Student: The target is the DUF1902 domain-containing protein from a Chloroflexota bacterium: MIVLRLTCSLFWVDVRLREINGRWIASADTPNGPSLGLGERAIDAITGALEPFSSIADELISSLPAWGLDQA

The starting antibody Fv, numbered sequentially along its heavy and light chains, is: VH: EVQLQQSGGELAKPGASVKMSCKSSGYIFATDFMHWAKQAAGAGLEWIGYINPELGFIAYNAAFKGKATLAADKSSSTAYMAAAALTSEDSAVYYCAREIFSEGTYWGQGTTLTVSS VL: DVLMTQAPLTLPVSLGDQASISCRSSQALQYGNIRVELEWYLQKPGQSPALLIYKASDRASGVPDRFSGSGSGTDFTLKISRVEAEDLGVYYCFQDLNGSATFGGGTKLEIK

Tutor: Every structure here is computed, and every binding verdict comes from those models rather than from measurement.

Student: True or false: with asparagine in place of heavy Leu55 and threonine in place of heavy Glu99, predicted binding falls below the starting design's.

Tutor: True, far below, with no reliable pose. In the parent, Leu55 rests on target Leu36 and Leu38, while Glu99 forms salt bridges with target Arg16 and Arg18. Losing either the hydrophobic contact or the charge pairing could be responsible.

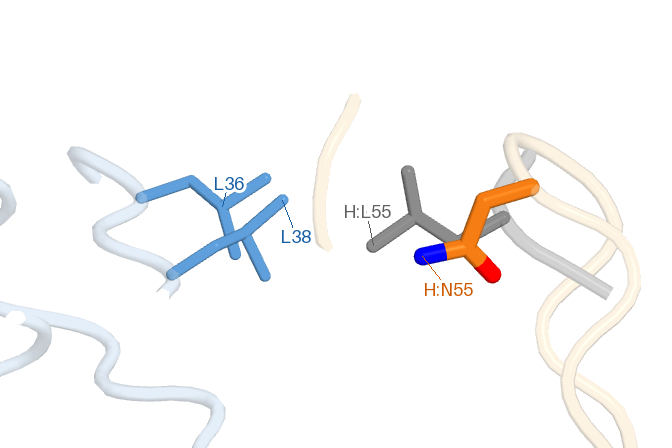
Asparagine replacing heavy Leu55, laid onto the parent's pose near target Leu36 and Leu38, with the old side chain gray, the new orange and the target blue. These views use one predicted model apiece and draw its polar contacts as dashes; the text goes by what most predictions agree on, which may be fewer bonds.

Student: Can you assess light-chain leucine in place of Tyr31, valine in place of Ile34, phenylalanine in place of Arg35 and glutamate in place of Asp96: better or worse?

Tutor: A better binder, as predicted, and the new parent. Light Arg35 sits near target Arg5, a like charge; phenylalanine packs against Arg5 instead and keeps the backbone hydrogen bond to target Val3. Light Glu96 retains the salt bridge to target Arg18 and adds a hydrogen bond to target Met1's backbone. Light Leu31 still touches target Trp67, which light Val34 no longer reaches. Relieving repulsion plausibly helps, but no substitution is isolated.

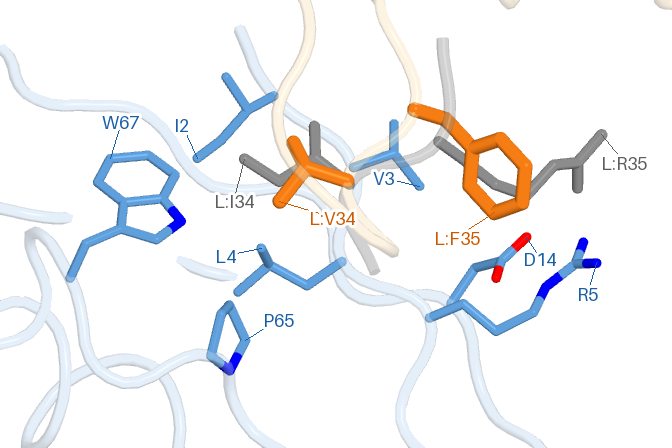
Valine replacing light Ile34 and phenylalanine replacing light Arg35, near target Ile2, Val3, Leu4 and Arg5.

Student: Do leucine in place of heavy Asn52, alanine in place of heavy Glu99 and glutamate in place of light Asn98 strengthen predicted binding?

Tutor: No, it weakens greatly, leaving no dependable pose. Neither asparagine does much at the parent's interface, so suspicion falls on heavy 99: alanine cannot pair with the target's arginines.

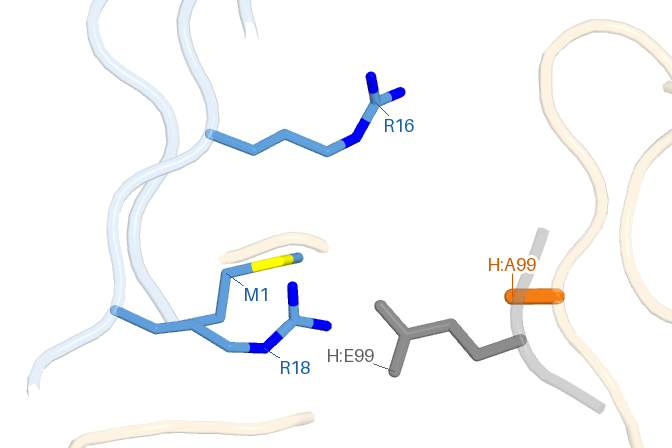
Alanine replacing heavy Glu99, near target Arg16 and Arg18.

Student: True or false: valine in place of heavy Thr31, aspartate in place of light Asn33 and alanine in place of light Leu97 reduce predicted binding.

Tutor: True, it binds less well in the model. Light Asn33 hydrogen-bonds to target Arg5's backbone, whereas aspartate only grazes that residue, despite its opposite charge. Heavy Val31 trades target Ser27 for Pro34, and light 97 remains marginal. The lost hydrogen bonds may matter most.

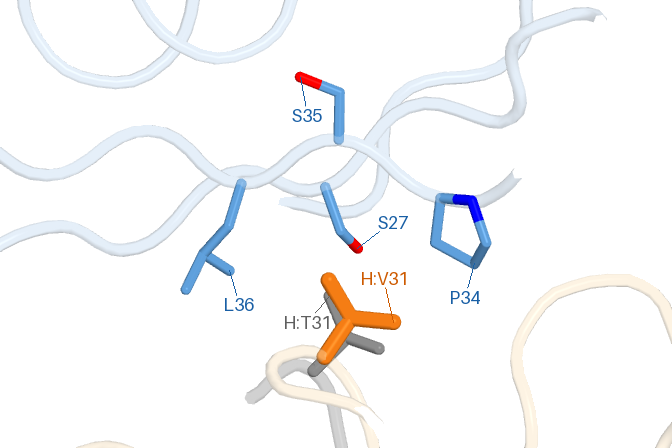
Valine replacing heavy Thr31, near target Ser27, Pro34 and Leu36.

Student: How do you judge tyrosine in place of heavy Phe57, tryptophan in place of heavy Phe101 and arginine in place of light Glu96?

Tutor: A much worse binder by prediction, with no credible pose. Arginine at light 96 would face target Arg18, turning attraction into repulsion. The larger rings might also disturb heavy Phe57's packing on target Ile20 and Arg23, or heavy Phe101's against target Arg16, Ser27 through Asp29, and Pro34.

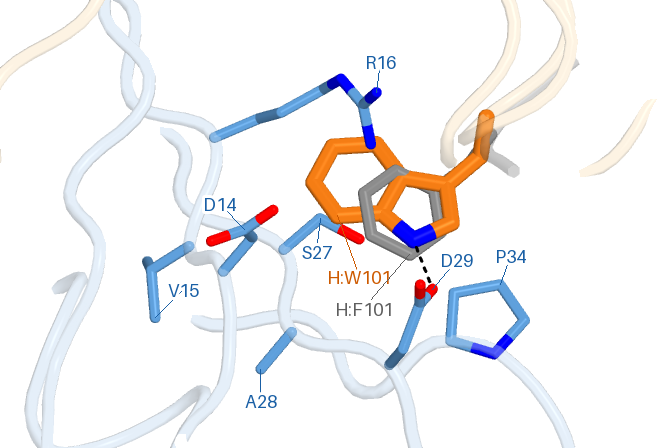
Tryptophan replacing heavy Phe101, near target Arg16, Ser27, Asp29 and Pro34.

Student: Is stronger binding expected from proline in place of heavy Phe33, with valine in place of both heavy Leu55 and light Leu97?

Tutor: No, far weaker, and the model finds no trustworthy pose. Heavy Phe33 covers target Arg18 and Ile20. Proline removes that ring and constrains the backbone, while valine at heavy 55 may fall short of target Leu36.

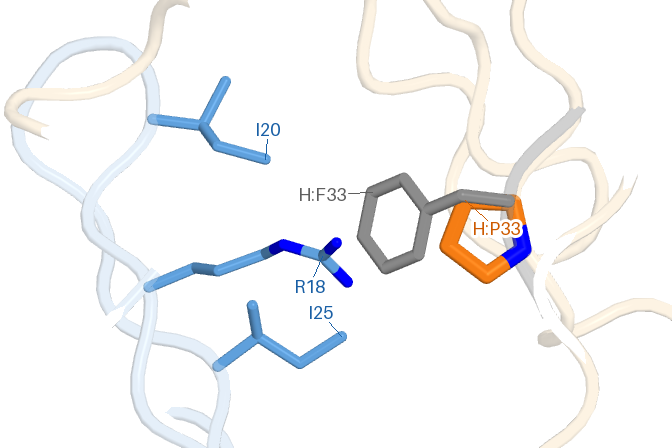
Proline replacing heavy Phe33, laid onto the parent's pose near target Arg18, Ile20 and Ile25.

Student: True or false: predicted binding drops with heavy-chain tryptophan in place of Asn52, asparagine in place of Ile58 and tyrosine in place of Phe101, plus valine in place of light Glu37.

Tutor: True, it drops, despite new contacts. Heavy Trp52 reaches target Ile25, Leu36 and Leu38, heavy Asn58 hydrogen-bonds with target Asn21, and heavy Tyr101 adds hydrogen bonds to the target backbone. However, light Val37 gives up the salt bridge to target Arg16, and heavy Leu55 loses target Leu36. Those losses may outweigh the gains.

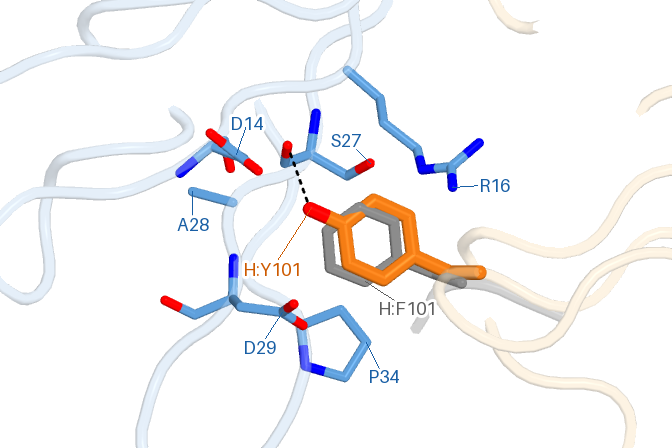
Tyrosine replacing heavy Phe101, near target Asp14, Ser27 and Asp29.

Student: Better or worse: lysine in place of heavy Ile58, tyrosine in place of heavy Phe101, serine in place of light Phe35 and glycine in place of light Glu96?

Tutor: Far worse in the prediction, without a convincing pose. Glycine removes light 96's salt bridge to target Arg18, and serine removes the ring lying against target Val3 and Arg5. Those losses prevent any verdict on the heavy substitutions.

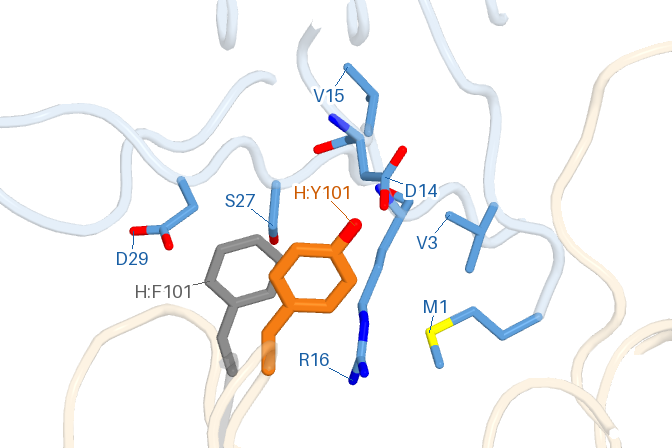
Tyrosine replacing heavy Phe101, laid onto the parent's pose near target Arg16, Ser27 and Asp29.

Student: Do proline in place of heavy Ala30, tryptophan in place of heavy Phe33 and tyrosine in place of light Glu37 bring stronger predicted binding?

Tutor: Yes, stronger, and this mutant becomes the parent. Heavy Trp33 keeps target Arg18 and Ile20 and extends to Ile25. Light Tyr37 surrenders the salt bridge but packs against target Met1, Val3 and Arg16, with a backbone hydrogen bond to Met1. A large ring apparently can stand in for that charge pair. Heavy 30 still only brushes target Leu36.

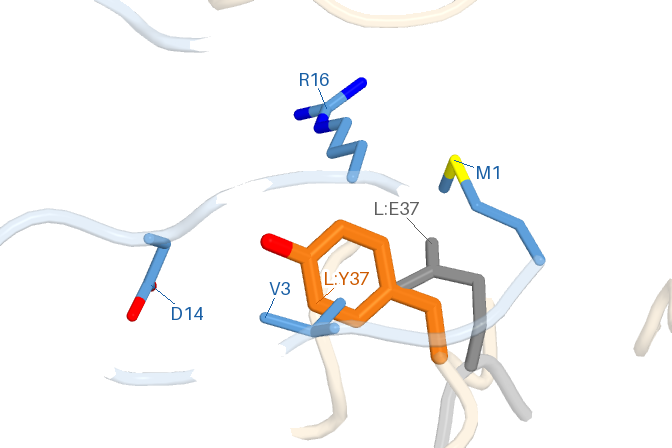
Tyrosine replacing light Glu37, near target Met1, Val3 and Arg16.

Student: True or false: phenylalanine in place of heavy Pro30, glycine in place of light Val36 and arginine in place of light Leu97 weaken predicted binding.

Tutor: True, it weakens. Heavy Phe30 gains contact with target Pro34, Ser35 and Leu36, but light positions 97 and 29 both lose target Ile2. Uncovering that hydrophobic residue may be costly, and glycine could loosen the light chain's first binding loop.

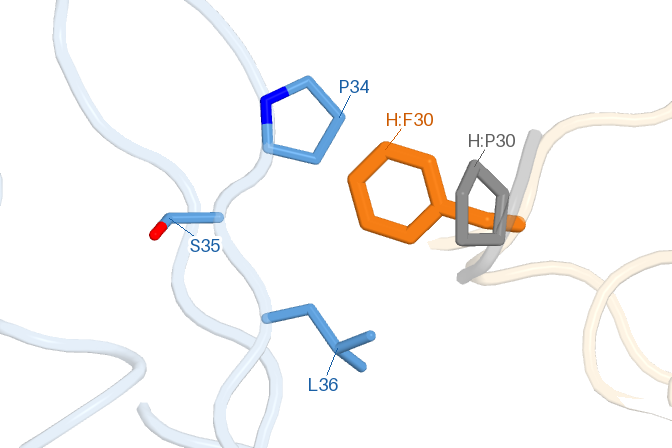
Phenylalanine replacing heavy Pro30, near target Pro34, Ser35 and Leu36.

Student: Would you assess leucine in place of heavy Ser102, proline in place of light Asn33 and leucine in place of light Tyr54?

Tutor: A worse binder, the model predicts. Light Asn33 hydrogen-bonds to the backbone of target Arg5 and Ser63; proline, lacking both a backbone NH and a polar side chain, only packs against target Pro65. Heavy Leu102 replaces a hydrogen bond to target Asp29 with packing. Both losses could contribute, while light 54 makes no steady contact either way.

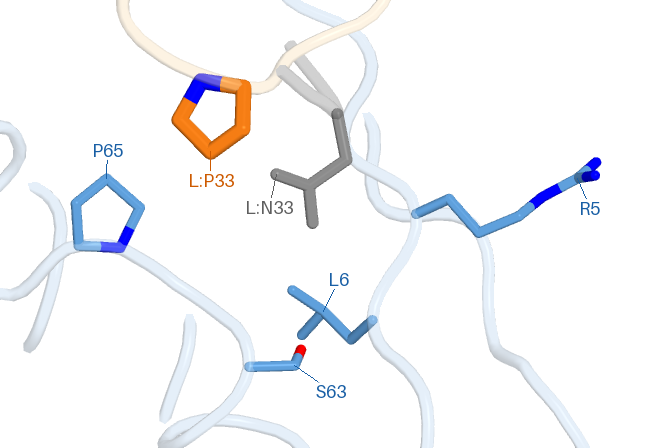
Proline replacing light Asn33, near target Arg5, Ser63 and Pro65.

Student: Does predicted binding rise with lysine in place of heavy Tyr50, tyrosine in place of light Leu29 and aspartate in place of light Asn98?

Tutor: No, it falls sharply, and no reliable pose emerges. Heavy Tyr50 lies against target Arg18 and Ile20, where lysine would bring a like charge. Light Leu29's fit against target Ile2 and Trp67, and light Asn98's hydrogen bond to target Glu19's backbone, may also suffer.

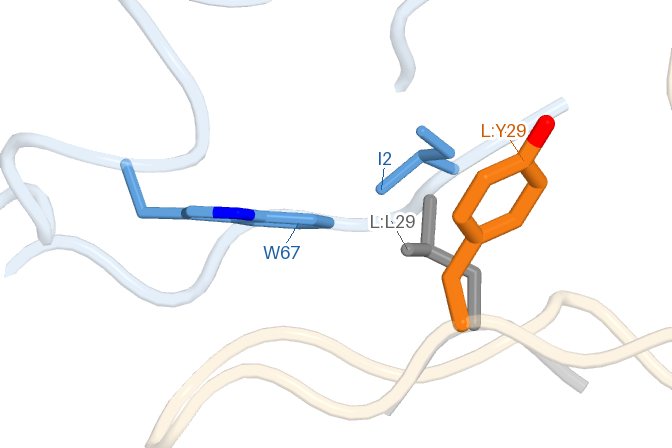
Tyrosine replacing light Leu29, near target Ile2 and Trp67.

Student: True or false: with phenylalanine in place of heavy Trp33, isoleucine in place of light Leu31 and methionine in place of light Phe35, the modelled binder falls behind the parent.

Tutor: True, predicted binding is weaker. The smaller heavy ring misses target Ile25, and light Ile31 loses target Trp67. Light Met35 keeps its backbone bond to target Val3, but light Asn33's bonds to target Arg5 disappear. This fits a preference for tryptophan without proving it.

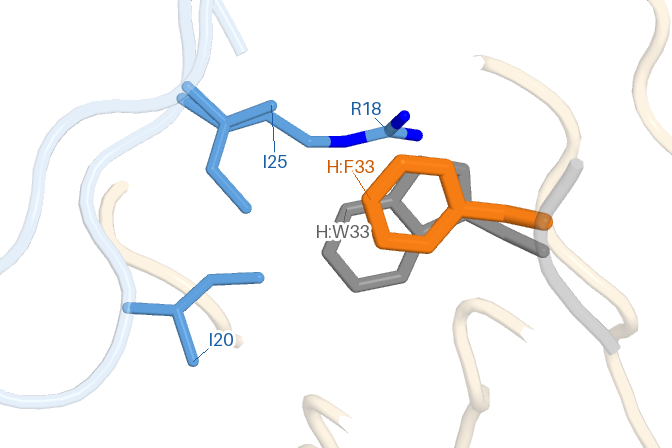
Phenylalanine replacing heavy Trp33, near target Arg18, Ile20 and Ile25.

Student: What is your assessment of tryptophan in place of heavy Leu55, with light-chain serine in place of Asn33, tyrosine in place of Phe35 and glycine in place of Glu96?

Tutor: A far worse predicted binder, lacking a dependable pose. Once again light 96 loses the acid that pairs with target Arg18. Serine may also miss light Asn33's hydrogen bonds, and tryptophan may crowd target Leu36 and Leu38.

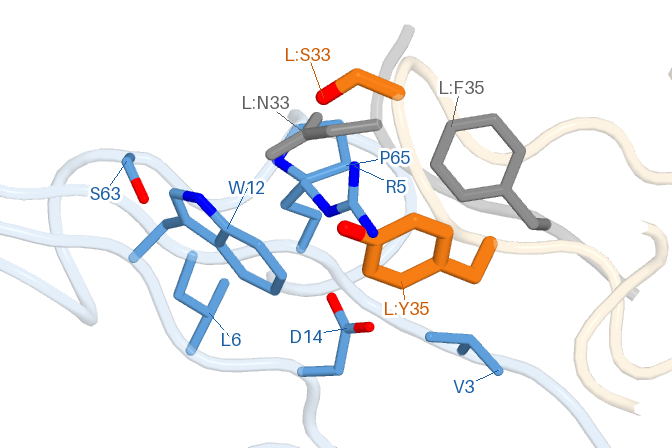
Serine replacing light Asn33 and tyrosine replacing light Phe35, laid onto the parent's pose near target Val3, Arg5 and Ser63.

Student: Do tyrosine in place of heavy Trp33, leucine in place of light Val36 and alanine in place of light Leu97 yield stronger predicted binding?

Tutor: No, it weakens. Heavy Tyr33 contacts target Arg16 and Arg18 but leaves Ile20 and Ile25, and light Ala97 no longer reaches target Ile2. Reduced hydrophobic coverage is a plausible cause.

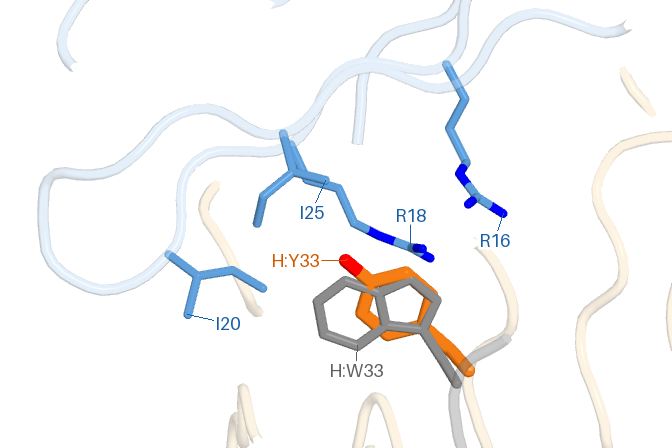
Tyrosine replacing heavy Trp33, near target Arg16, Arg18, Ile20 and Ile25.

Student: True or false: arginine in place of both heavy Glu99 and heavy Ser102, with methionine in place of light Leu29, lowers predicted binding.

Tutor: True, drastically, with no credible pose. Heavy Arg99 would confront target Arg18, so repulsion is the likeliest explanation, though heavy Ser102's hydrogen bond to target Asp29 is also at stake.

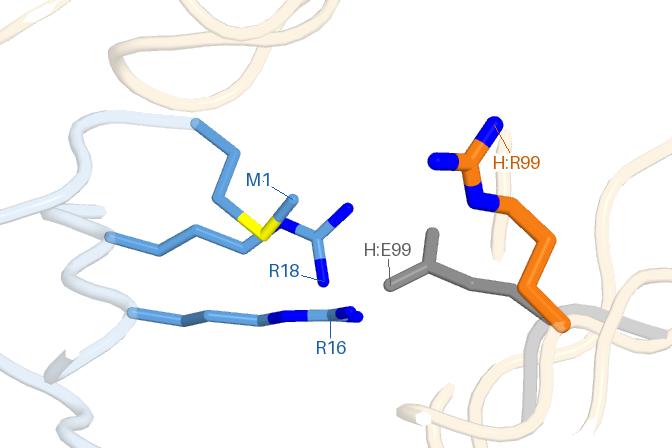
Arginine replacing heavy Glu99, laid onto the parent's pose near target Arg16 and Arg18.

Student: Do tyrosine in place of heavy Phe101 and phenylalanine in place of light Leu38 make a better or a worse binder?

Tutor: A better one in the prediction, and both are kept. Heavy Tyr101 preserves the ring's packing and adds a hydrogen bond to target Asp29's backbone. Light 38 has no steady target contact before or after, though it could act indirectly. The hydroxyl is the visible gain, suggesting that the earlier tyrosine mutants suffered from their other substitutions.

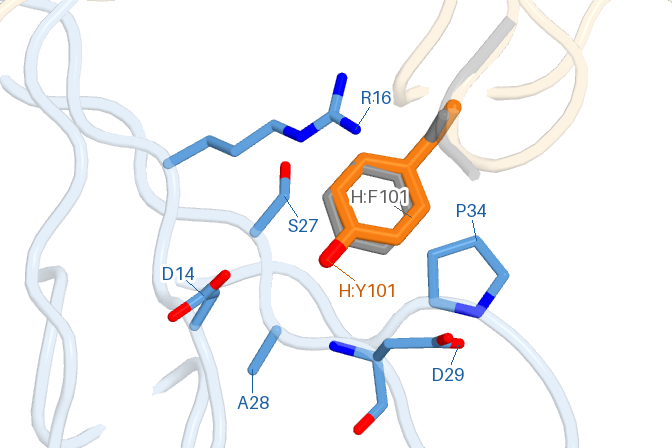
Tyrosine replacing heavy Phe101, near target Arg16, Ser27, Asp29 and Pro34.

Student: Which design is best overall?

Tutor: That last mutant, predicted to bind far better than the start, with moderate confidence in its interface: VH: EVQLQQSGGELAKPGASVKMSCKSSGYIFPTDWMHWAKQAAGAGLEWIGYINPELGFIAYNAAFKGKATLAADKSSSTAYMAAAALTSEDSAVYYCAREIYSEGTYWGQGTTLTVSS VL: DVLMTQAPLTLPVSLGDQASISCRSSQALQLGNVFVYFEWYLQKPGQSPALLIYKASDRASGVPDRFSGSGSGTDFTLKISRVEAEDLGVYYCFQELNGSATFGGGTKLEIK

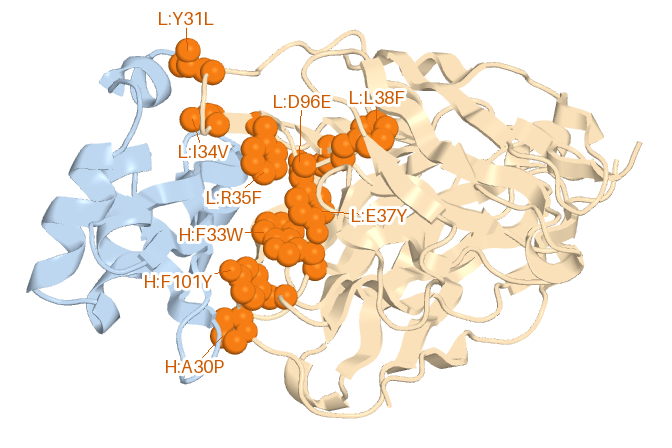
The whole final complex, with the target pale blue, the binder pale orange and side chains differing from the start as orange spheres.

Student: What does this target want from a binder?

Tutor: The predictions favor acids at heavy 99 and light 96, both facing target Arg18. Every mutant lacking either acid fares far worse, though always alongside other substitutions.

Around those acids they favor rings: heavy Trp33, Tyr50 and Phe57 over target Ile20 and its neighbors, heavy Tyr101 beside target Asp29, and light Tyr37 against target Met1, Val3 and Arg16. Leucines suit heavy 55, against target Leu36 and Leu38, and light 29 and 97, against target Ile2. Light Asn33 and Phe35 supply backbone hydrogen bonds along the target's first strand.

The predictions disfavor positive charge near the target's arginines, smaller side chains over its isoleucines, and new contacts bought at the expense of these established ones.